# Fitting a nanobody to a DUF1652 protein

The target is a DUF1652 domain-containing protein from the Pseudomonadaceae. Its site comprises one face of a long helix, a neighbouring strand and the tail that follows the helix.

Target sequence: MKRSEHLTVTDIETVLNNSMRSVRSKCRVEADRTLTVQLNYQDEDFTVVGISRDQYRDVQSLRQLGRHLLEEIEATIIMSAMRNNTSLRAKAQAH

Starting nanobody: QVQLQESGGGLVQAGGSLRVSCAASGRLSDDYFMAWFRQAPGKEREFLAAMRWSRFPIYGDSVRGRFTISRDYAKNSVDLQLDGLRPEDTAVYYCAAIDGSLLTRVEDYLVYWGQGTQVTVSS

Folding the sequences together gives this model.
Amino acid sequence: MKRSEHLTVTDIETVLNNSMRSVRSKCRVEADRTLTVQLNYQDEDFTVVGISRDQYRDVQSLRQLGRHLLEEIEATIIMSAMRNNTSLRAKAQAH
Amino acid sequence: QVQLQESGGGLVQAGGSLRVSCAASGRLSDDYFMAWFRQAPGKEREFLAAMRWSRFPIYGDSVRGRFTISRDYAKNSVDLQLDGLRPEDTAVYYCAAIDGSLLTRVEDYLVYWGQGTQVTVSS
């Protein structure tokens, strides 16, 4: 049964948590069948809404979703840390 | 390079709506992440919403359900629809961008900021 295309909310949370190291996720399926994901990363809370059924219907789609969410979170954290038009290149290359 | 300019701020009554826009002067590939932040007097800059081109948006906790980020291809802009405005939403609203193609290269981040647009919500 669970090897089919029907995943529980717990299954969805498990796949996303395994796909996104350092991110804790909680999920719910809304009445309109969209997925809402609440994310905690480095003491920051984020919410993603309106995730369509075809993005969370199976494990492959969920892994892709997890990668995209992590990229968005990382971009957001970088922008939050940078308060002006500044490159991080010099800091990274010092290592 | 990318230059960002915000517009659409102004004075609005509580419960009202505004749409702020961030126009980019430069190449906006599908790899750019665009974001909105705000800063109220005496407070730290707060994340509101972000999206990559054609991807689902991500929202900060404080604005969940009230603000909607979207892209406008014709205007080469990223817009934030502000609904259900409250006096505590009064702030300068800033647009930011980062080239997502550089996220796999730790040393190659470049963040662009706009100058900000003032939103004032009266009670």

Every structure and outcome here is computed, with each edit's effect read from a predicted complex rather than measured. Numbering runs sequentially along each chain, without an antibody scheme. Edits are always in the nanobody, and each mutant is built from and compared with the parent, the leading design at that point.

## CDR2 and the target's strand

The first mutant combines Ile58→Thr with Tyr112→Arg, and the modelled interaction gets much weaker. In the parent, Ile58 lies against the target's Phe46, Val48 and Glu72, while Tyr112 only grazes its Asn85. The mutant cannot be placed reliably, but a smaller, polar threonine plausibly suits that largely hydrophobic patch poorly.

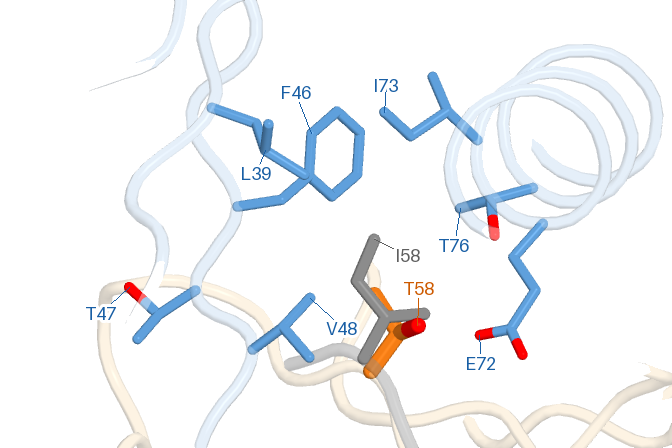
Ile58→Thr laid onto the parent's pose near the target's Phe46, Val48 and Glu72, with the old side chain gray, the new one orange and target residues blue. In every panel, a dashed line is a polar contact in that particular model; some don't hold up in repeat predictions, and the text doesn't count them.

Tyr59→Met with Ala97→Val also greatly weakens the modelled interaction, leaving no dependable pose. The parent's Tyr59 hydrogen-bonds to the target's Thr47, and Ala97 brushes its Met79. That bond joins backbones, so methionine could in principle keep it, and the contacts do not explain the loss.

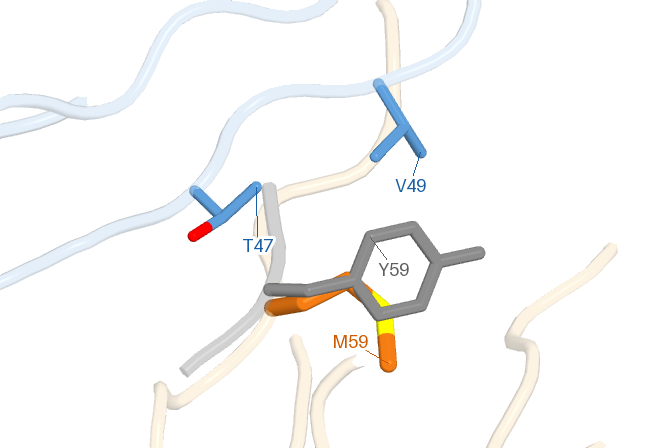
Tyr59→Met beside the target's Thr47 and Val49.

## CDR3 and the face of the helix

With Ile98→Leu and Gly100→Val, the modelled interaction gets stronger. Position 98 keeps the target's Met79 and trades its Ile78 for Ala75, while Val100 finds no lasting partner. The nanobody's Glu44 gains a salt bridge to the target's Arg83, though some contacts elsewhere lapse. Leucine's branching may fit the helix better, but neither edit is isolated. Both are carried forward.

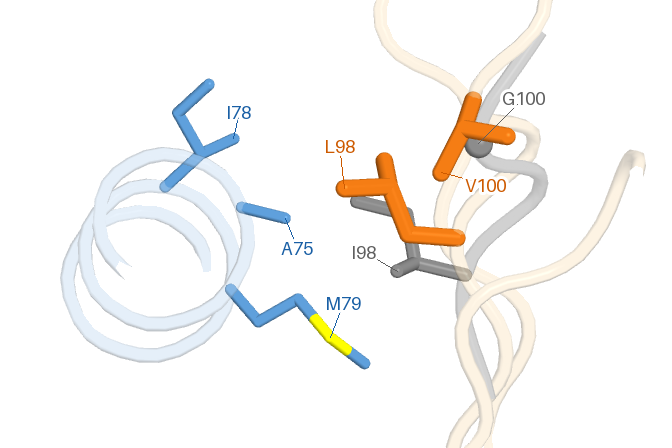
Ile98→Leu and Gly100→Val, with the target's Ala75, Ile78 and Met79.

Ala35→Asp plus Tyr59→His makes the modelled interaction far weaker, and the pose becomes uncertain. Ala35 sits against the target's Met79, where a charge would probably be costly to bury. The strand-pairing residue 59 changes too, so either edit could be responsible.

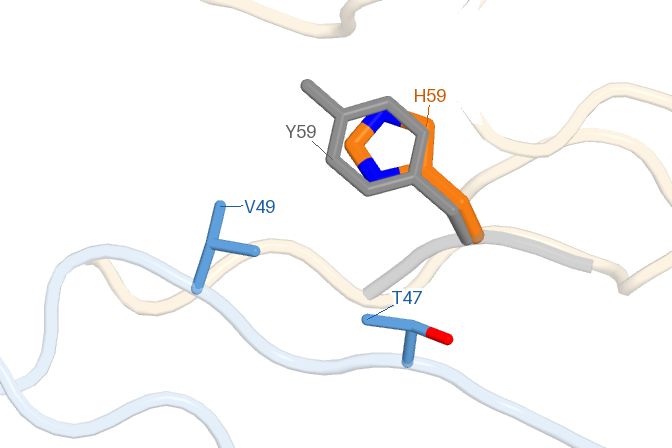
Tyr59→His beside the target's Thr47 and Val49.

Pairing Tyr59→Asp with Leu98→Asp again weakens the modelled interaction sharply, with no trustworthy pose. The parent's Leu98 covers the target's Ala75 and Met79, which offer a carboxylate nothing in return for the water it sheds. Replacing the tyrosine may add to the cost.

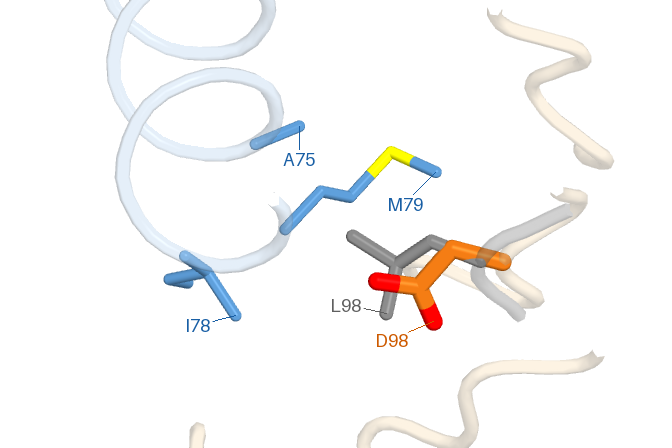
Leu98→Asp laid onto the parent's pose, with the target's Ala75, Ile78 and Met79.

Arg52→Lys and Leu98→Tyr together give a much weaker modelled interaction and no settled pose. Arg52 only skims the target's Glu71 in this parent, and lysine keeps its charge. Tyrosine brings extra bulk to the target's Ala75 and Met79, but whether its ring fits may depend on the surrounding nanobody residues.

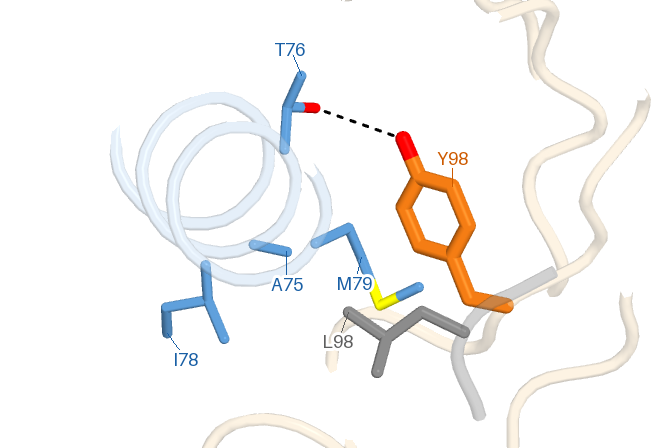
Leu98→Tyr near the target's Ala75, Thr76, Ile78 and Met79.

## The edges of the helix

The modelled interaction weakens with Leu103→Ile and Asp108→Pro. Ile103 actually sits more closely against the target's Ala75 and Ile78 than leucine does. Pro108, however, gives up a light contact with the target's Arg89, and the nanobody's Glu44 loses its salt bridge. Proline may constrain CDR3 unhelpfully.

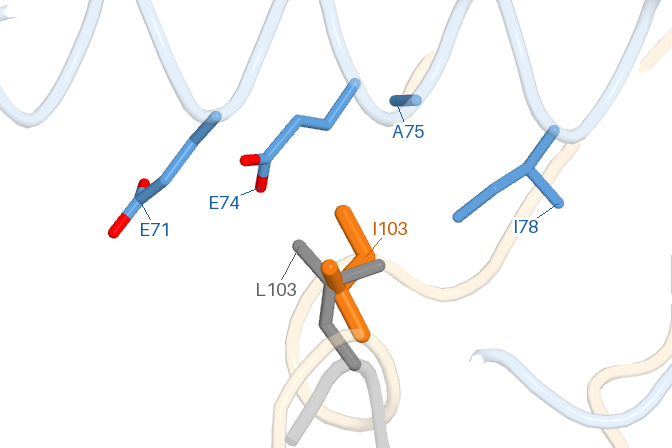
Leu103→Ile with the target's Glu71, Glu74, Ala75 and Ile78.

Arg55→Thr with Leu103→Met leaves the modelled interaction essentially unchanged. Thr55 loses arginine's contact with the target's His68, while the flexible Met103 reaches its Glu74, Ala75 and Ile78. Loss and gain may cancel, or both may matter little. The parent stays.

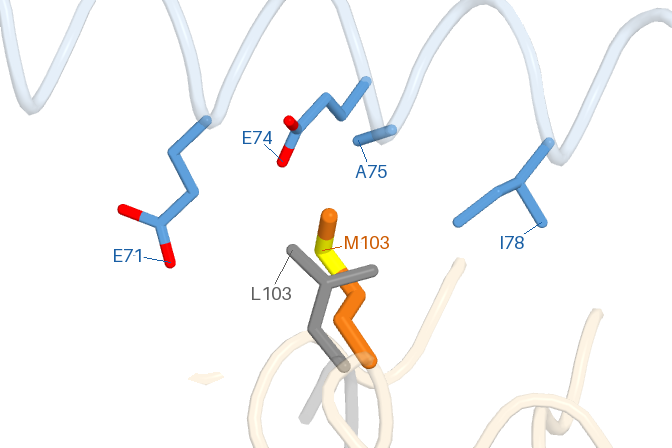
Leu103→Met with the target's Glu71, Glu74, Ala75 and Ile78.

Ala35→Ser, Arg55→Tyr and Leu98→Asn make the modelled interaction much weaker, and no reliable pose emerges. In the parent, Arg55 leans on the target's His68, and both Ala35 and Leu98 meet its Met79. Placing two polar groups against that methionine is a likely cause.

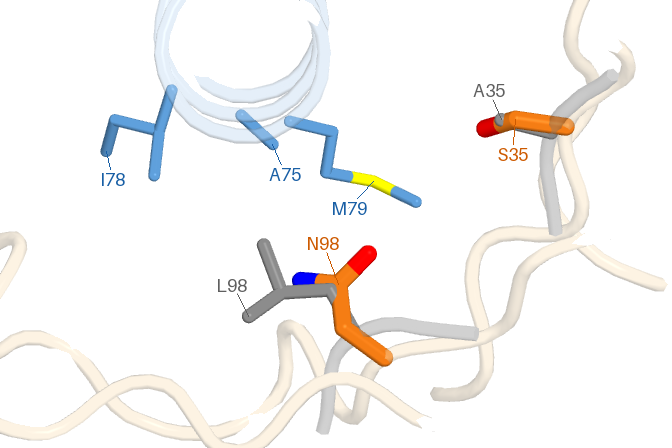
Leu98→Asn and Ala35→Ser, with the target's Ala75, Ile78 and Met79.

Phe56→Met with Ala96→Glu yields a weaker modelled interaction. Phe56 nestles among the target's Val48, Ile51, Leu65, Leu69 and Glu72, whereas methionine keeps only Val48. Glu96 forms a salt bridge with the target's Arg83, but the nanobody's Glu44 loses its own and the pose shifts. The exchange apparently cannot repay the lost aromatic packing.

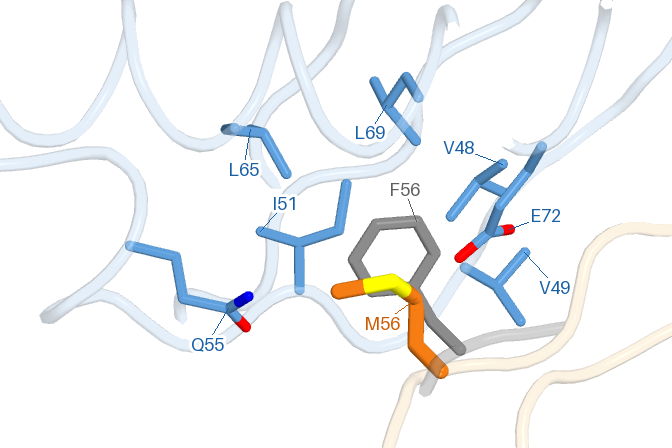
Phe56→Met among the target's Val48, Ile51, Leu65, Leu69 and Glu72.

## Around the target's Glu72

Phe33→Leu and Pro57→Ala make the modelled interaction much stronger. Leu33 keeps the target's Glu72 and lets go of its Ala75. Ala57 gains a backbone hydrogen bond to the target's Val49, which proline only grazes. Unlike proline, alanine has a backbone NH to donate, so it plausibly extends the strand pairing, although the smaller residue 33 may also help. The nanobody's Arg52 now rests against Glu72. This mutant becomes the parent.

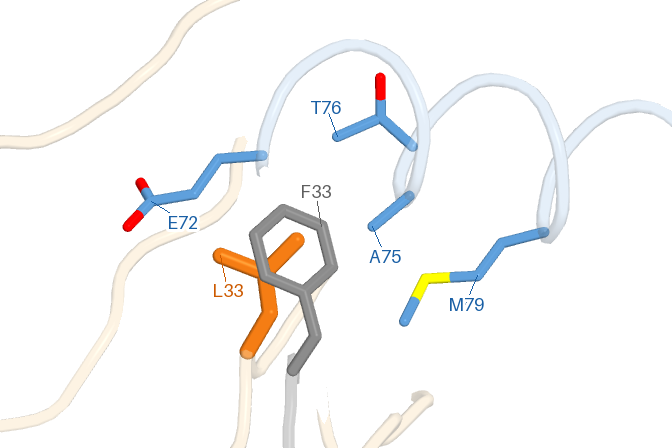
Phe33→Leu with the target's Glu72, Ala75, Thr76 and Met79.

With Arg52→Met and Val100→Thr, the modelled interaction gets far weaker. Met52 still touches the target's Glu72 but cannot keep arginine's salt bridge, while residue 100 brushes the target's Ala75 as before. Leaving the glutamate without a positive partner is the likelier explanation.

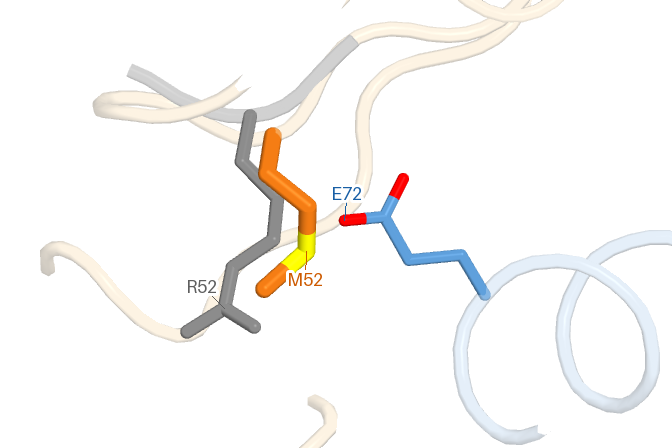
Arg52→Met beside the target's Glu72.

Leu33→Arg, Arg52→His and Leu98→Tyr leave the modelled interaction about level, so the parent is retained. His52 loses the salt bridge to the target's Glu72, but Arg33 supplies one, suggesting that the charge can come from either position. Tyr98 lies against the target's Ala75 and Met79, so the ring can be accommodated in this setting.

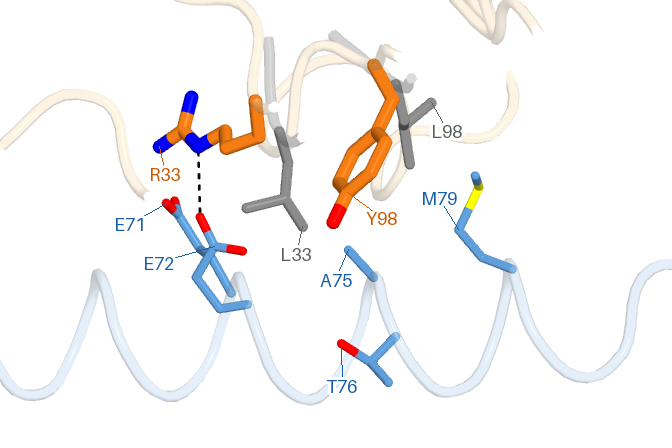
Leu98→Tyr and Leu33→Arg, with the target's Glu72, Ala75 and Met79.

## CDR3 and the target's tail

Arg55→Tyr plus Asp108→Tyr makes no appreciable difference to the modelled interaction, and neither is kept. Residue 55 swaps a glancing contact with the target's Gln55 for one with its His68, and residue 108 loosens its hold on the target's Lys91. Both positions seem tolerant in this parent.

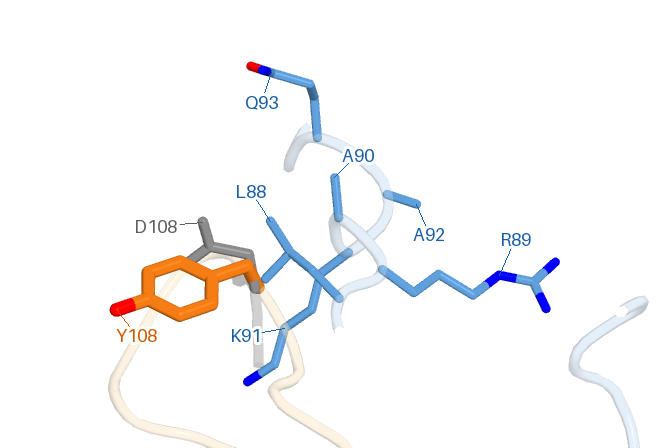
Asp108→Tyr along the target's tail, including Arg89 and Lys91.

Trp53→Asp, Val106→Gly and Leu110→Gln strengthen the modelled interaction. Residues 53 and 106 have no consistent target contact before or after, while residue 110 moves from the target's Leu88 to its polar Ser87. The nanobody's Arg55 gains hydrogen bonds to the target's Gln55 and His68, and Asp108 trades the target's Lys91 for a salt bridge with Arg89. The benefit may be indirect, through repositioned loops. All three edits pass into the parent.

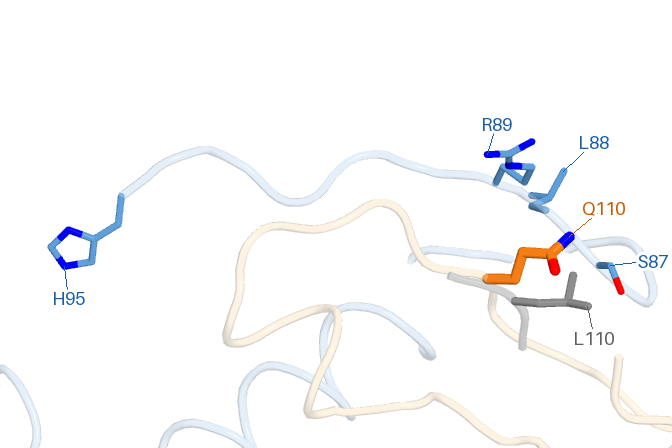
Leu110→Gln with the target's Ser87, Leu88 and Arg89.

Ala50→Asn, Thr104→Pro and Val111→Asn produce a weaker modelled interaction. Asn50 gains a hydrogen bond to the target's Thr76, and Pro104 drops a faint contact with its Glu71. Asn111 keeps the target's Met82 but loses Met79, and the nanobody's Arg52 loses its salt bridge. These losses seem to outweigh the new bond.

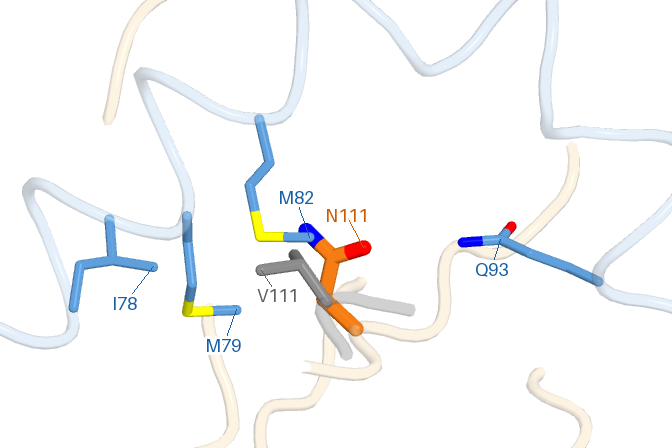
Val111→Asn near the target's Ile78, Met79 and Met82.

## Across helix and strand

Leu33→His, Val100→Gly and Gln110→Phe weaken the modelled interaction. His33 hydrogen-bonds to the target's Glu72 and exchanges its Met79 for Ala75, while the nanobody's Arg52 loses Glu72 altogether. Gly100 gives up light helix contacts, and Phe110 stays on the target's Ser87. Histidine may displace arginine from the glutamate without matching its charge.

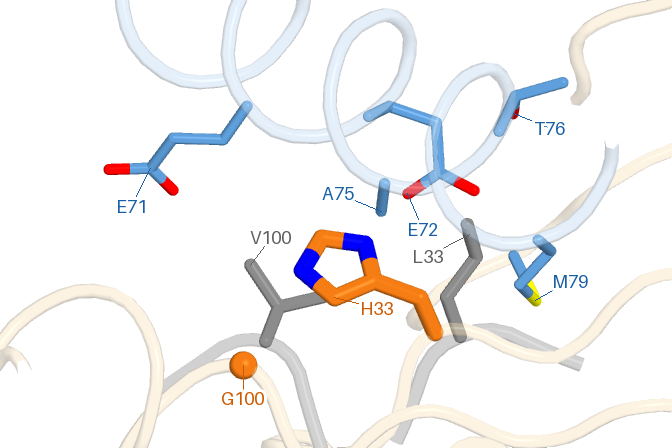
Leu33→His and Val100→Gly, with the target's Glu71, Glu72, Ala75 and Met79.

After Tyr59→Ile and Val100→Arg, the modelled interaction is weaker. Arg100 turns a light helix contact into salt bridges with the target's Glu71 and Glu72. Ile59 keeps the backbone bond to the target's Thr47 but loses tyrosine's contact with Val49. The nanobody's Leu33 also leaves Glu72, and its Arg64 approaches the like-charged Arg28 of the target. Extra salt bridges evidently do not guarantee a gain.

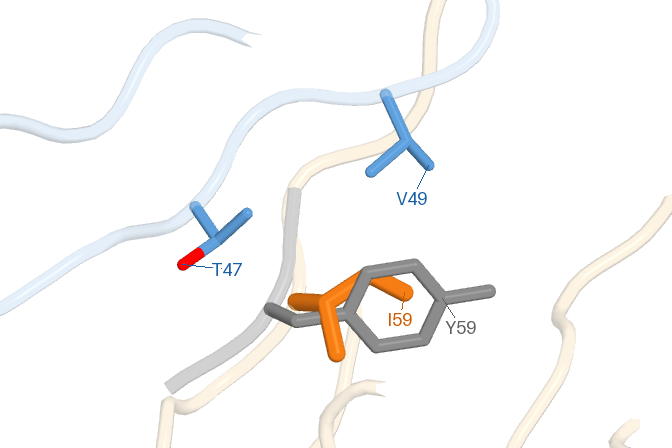
Tyr59→Ile beside the target's Thr47 and Val49.

## The whole interface

The best design carries Phe33→Leu, Trp53→Asp, Pro57→Ala, Ile98→Leu, Gly100→Val, Val106→Gly and Leu110→Gln. Its modelled interaction is much stronger than the starting nanobody's, and its interface is confidently predicted.

Final nanobody: QVQLQESGGGLVQAGGSLRVSCAASGRLSDDYLMAWFRQAPGKEREFLAAMRDSRFAIYGDSVRGRFTISRDYAKNSVDLQLDGLRPEDTAVYYCAALDVSLLTRGEDYQVYWGQGTQVTVSS

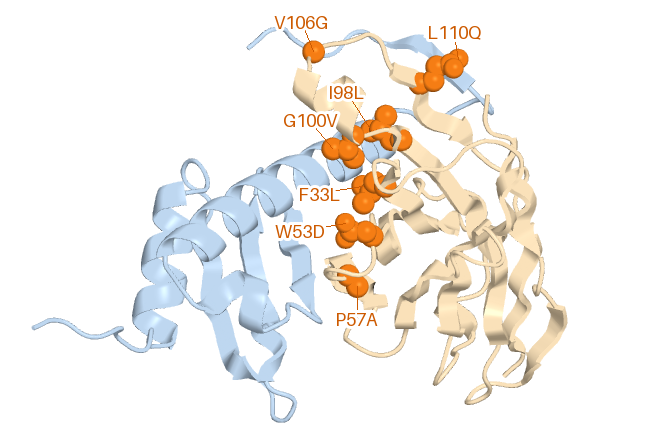
The final complex, with the target pale blue, the nanobody pale orange and side chains that differ from the start as orange spheres.

Because edits always came in groups, the preferences at single positions remain inferences. Along the target's strand, the predictions favor backbone pairing with Thr47 and Val49, supplied by the nanobody's Tyr59 and Ala57. Every mutant replacing that tyrosine has a weaker modelled interaction. Between strand and helix, they favor an aromatic residue at nanobody position 56 and a hydrophobic one at 58.

On the helix, they favor surrounding the target's Met79 with nonpolar side chains, here Ala35, Phe37, Leu98, Val111 and Trp113. The target's Glu72 calls for an arginine, from position 52 or possibly 33. Nanobody positions 55, 103 and 108 appear more accommodating.

The predictions argue against small polar or acidic residues facing Met79, against proline where the backbone must pair with the strand, and against buying new polar contacts at the expense of hydrophobic packing or the salt bridge to Glu72.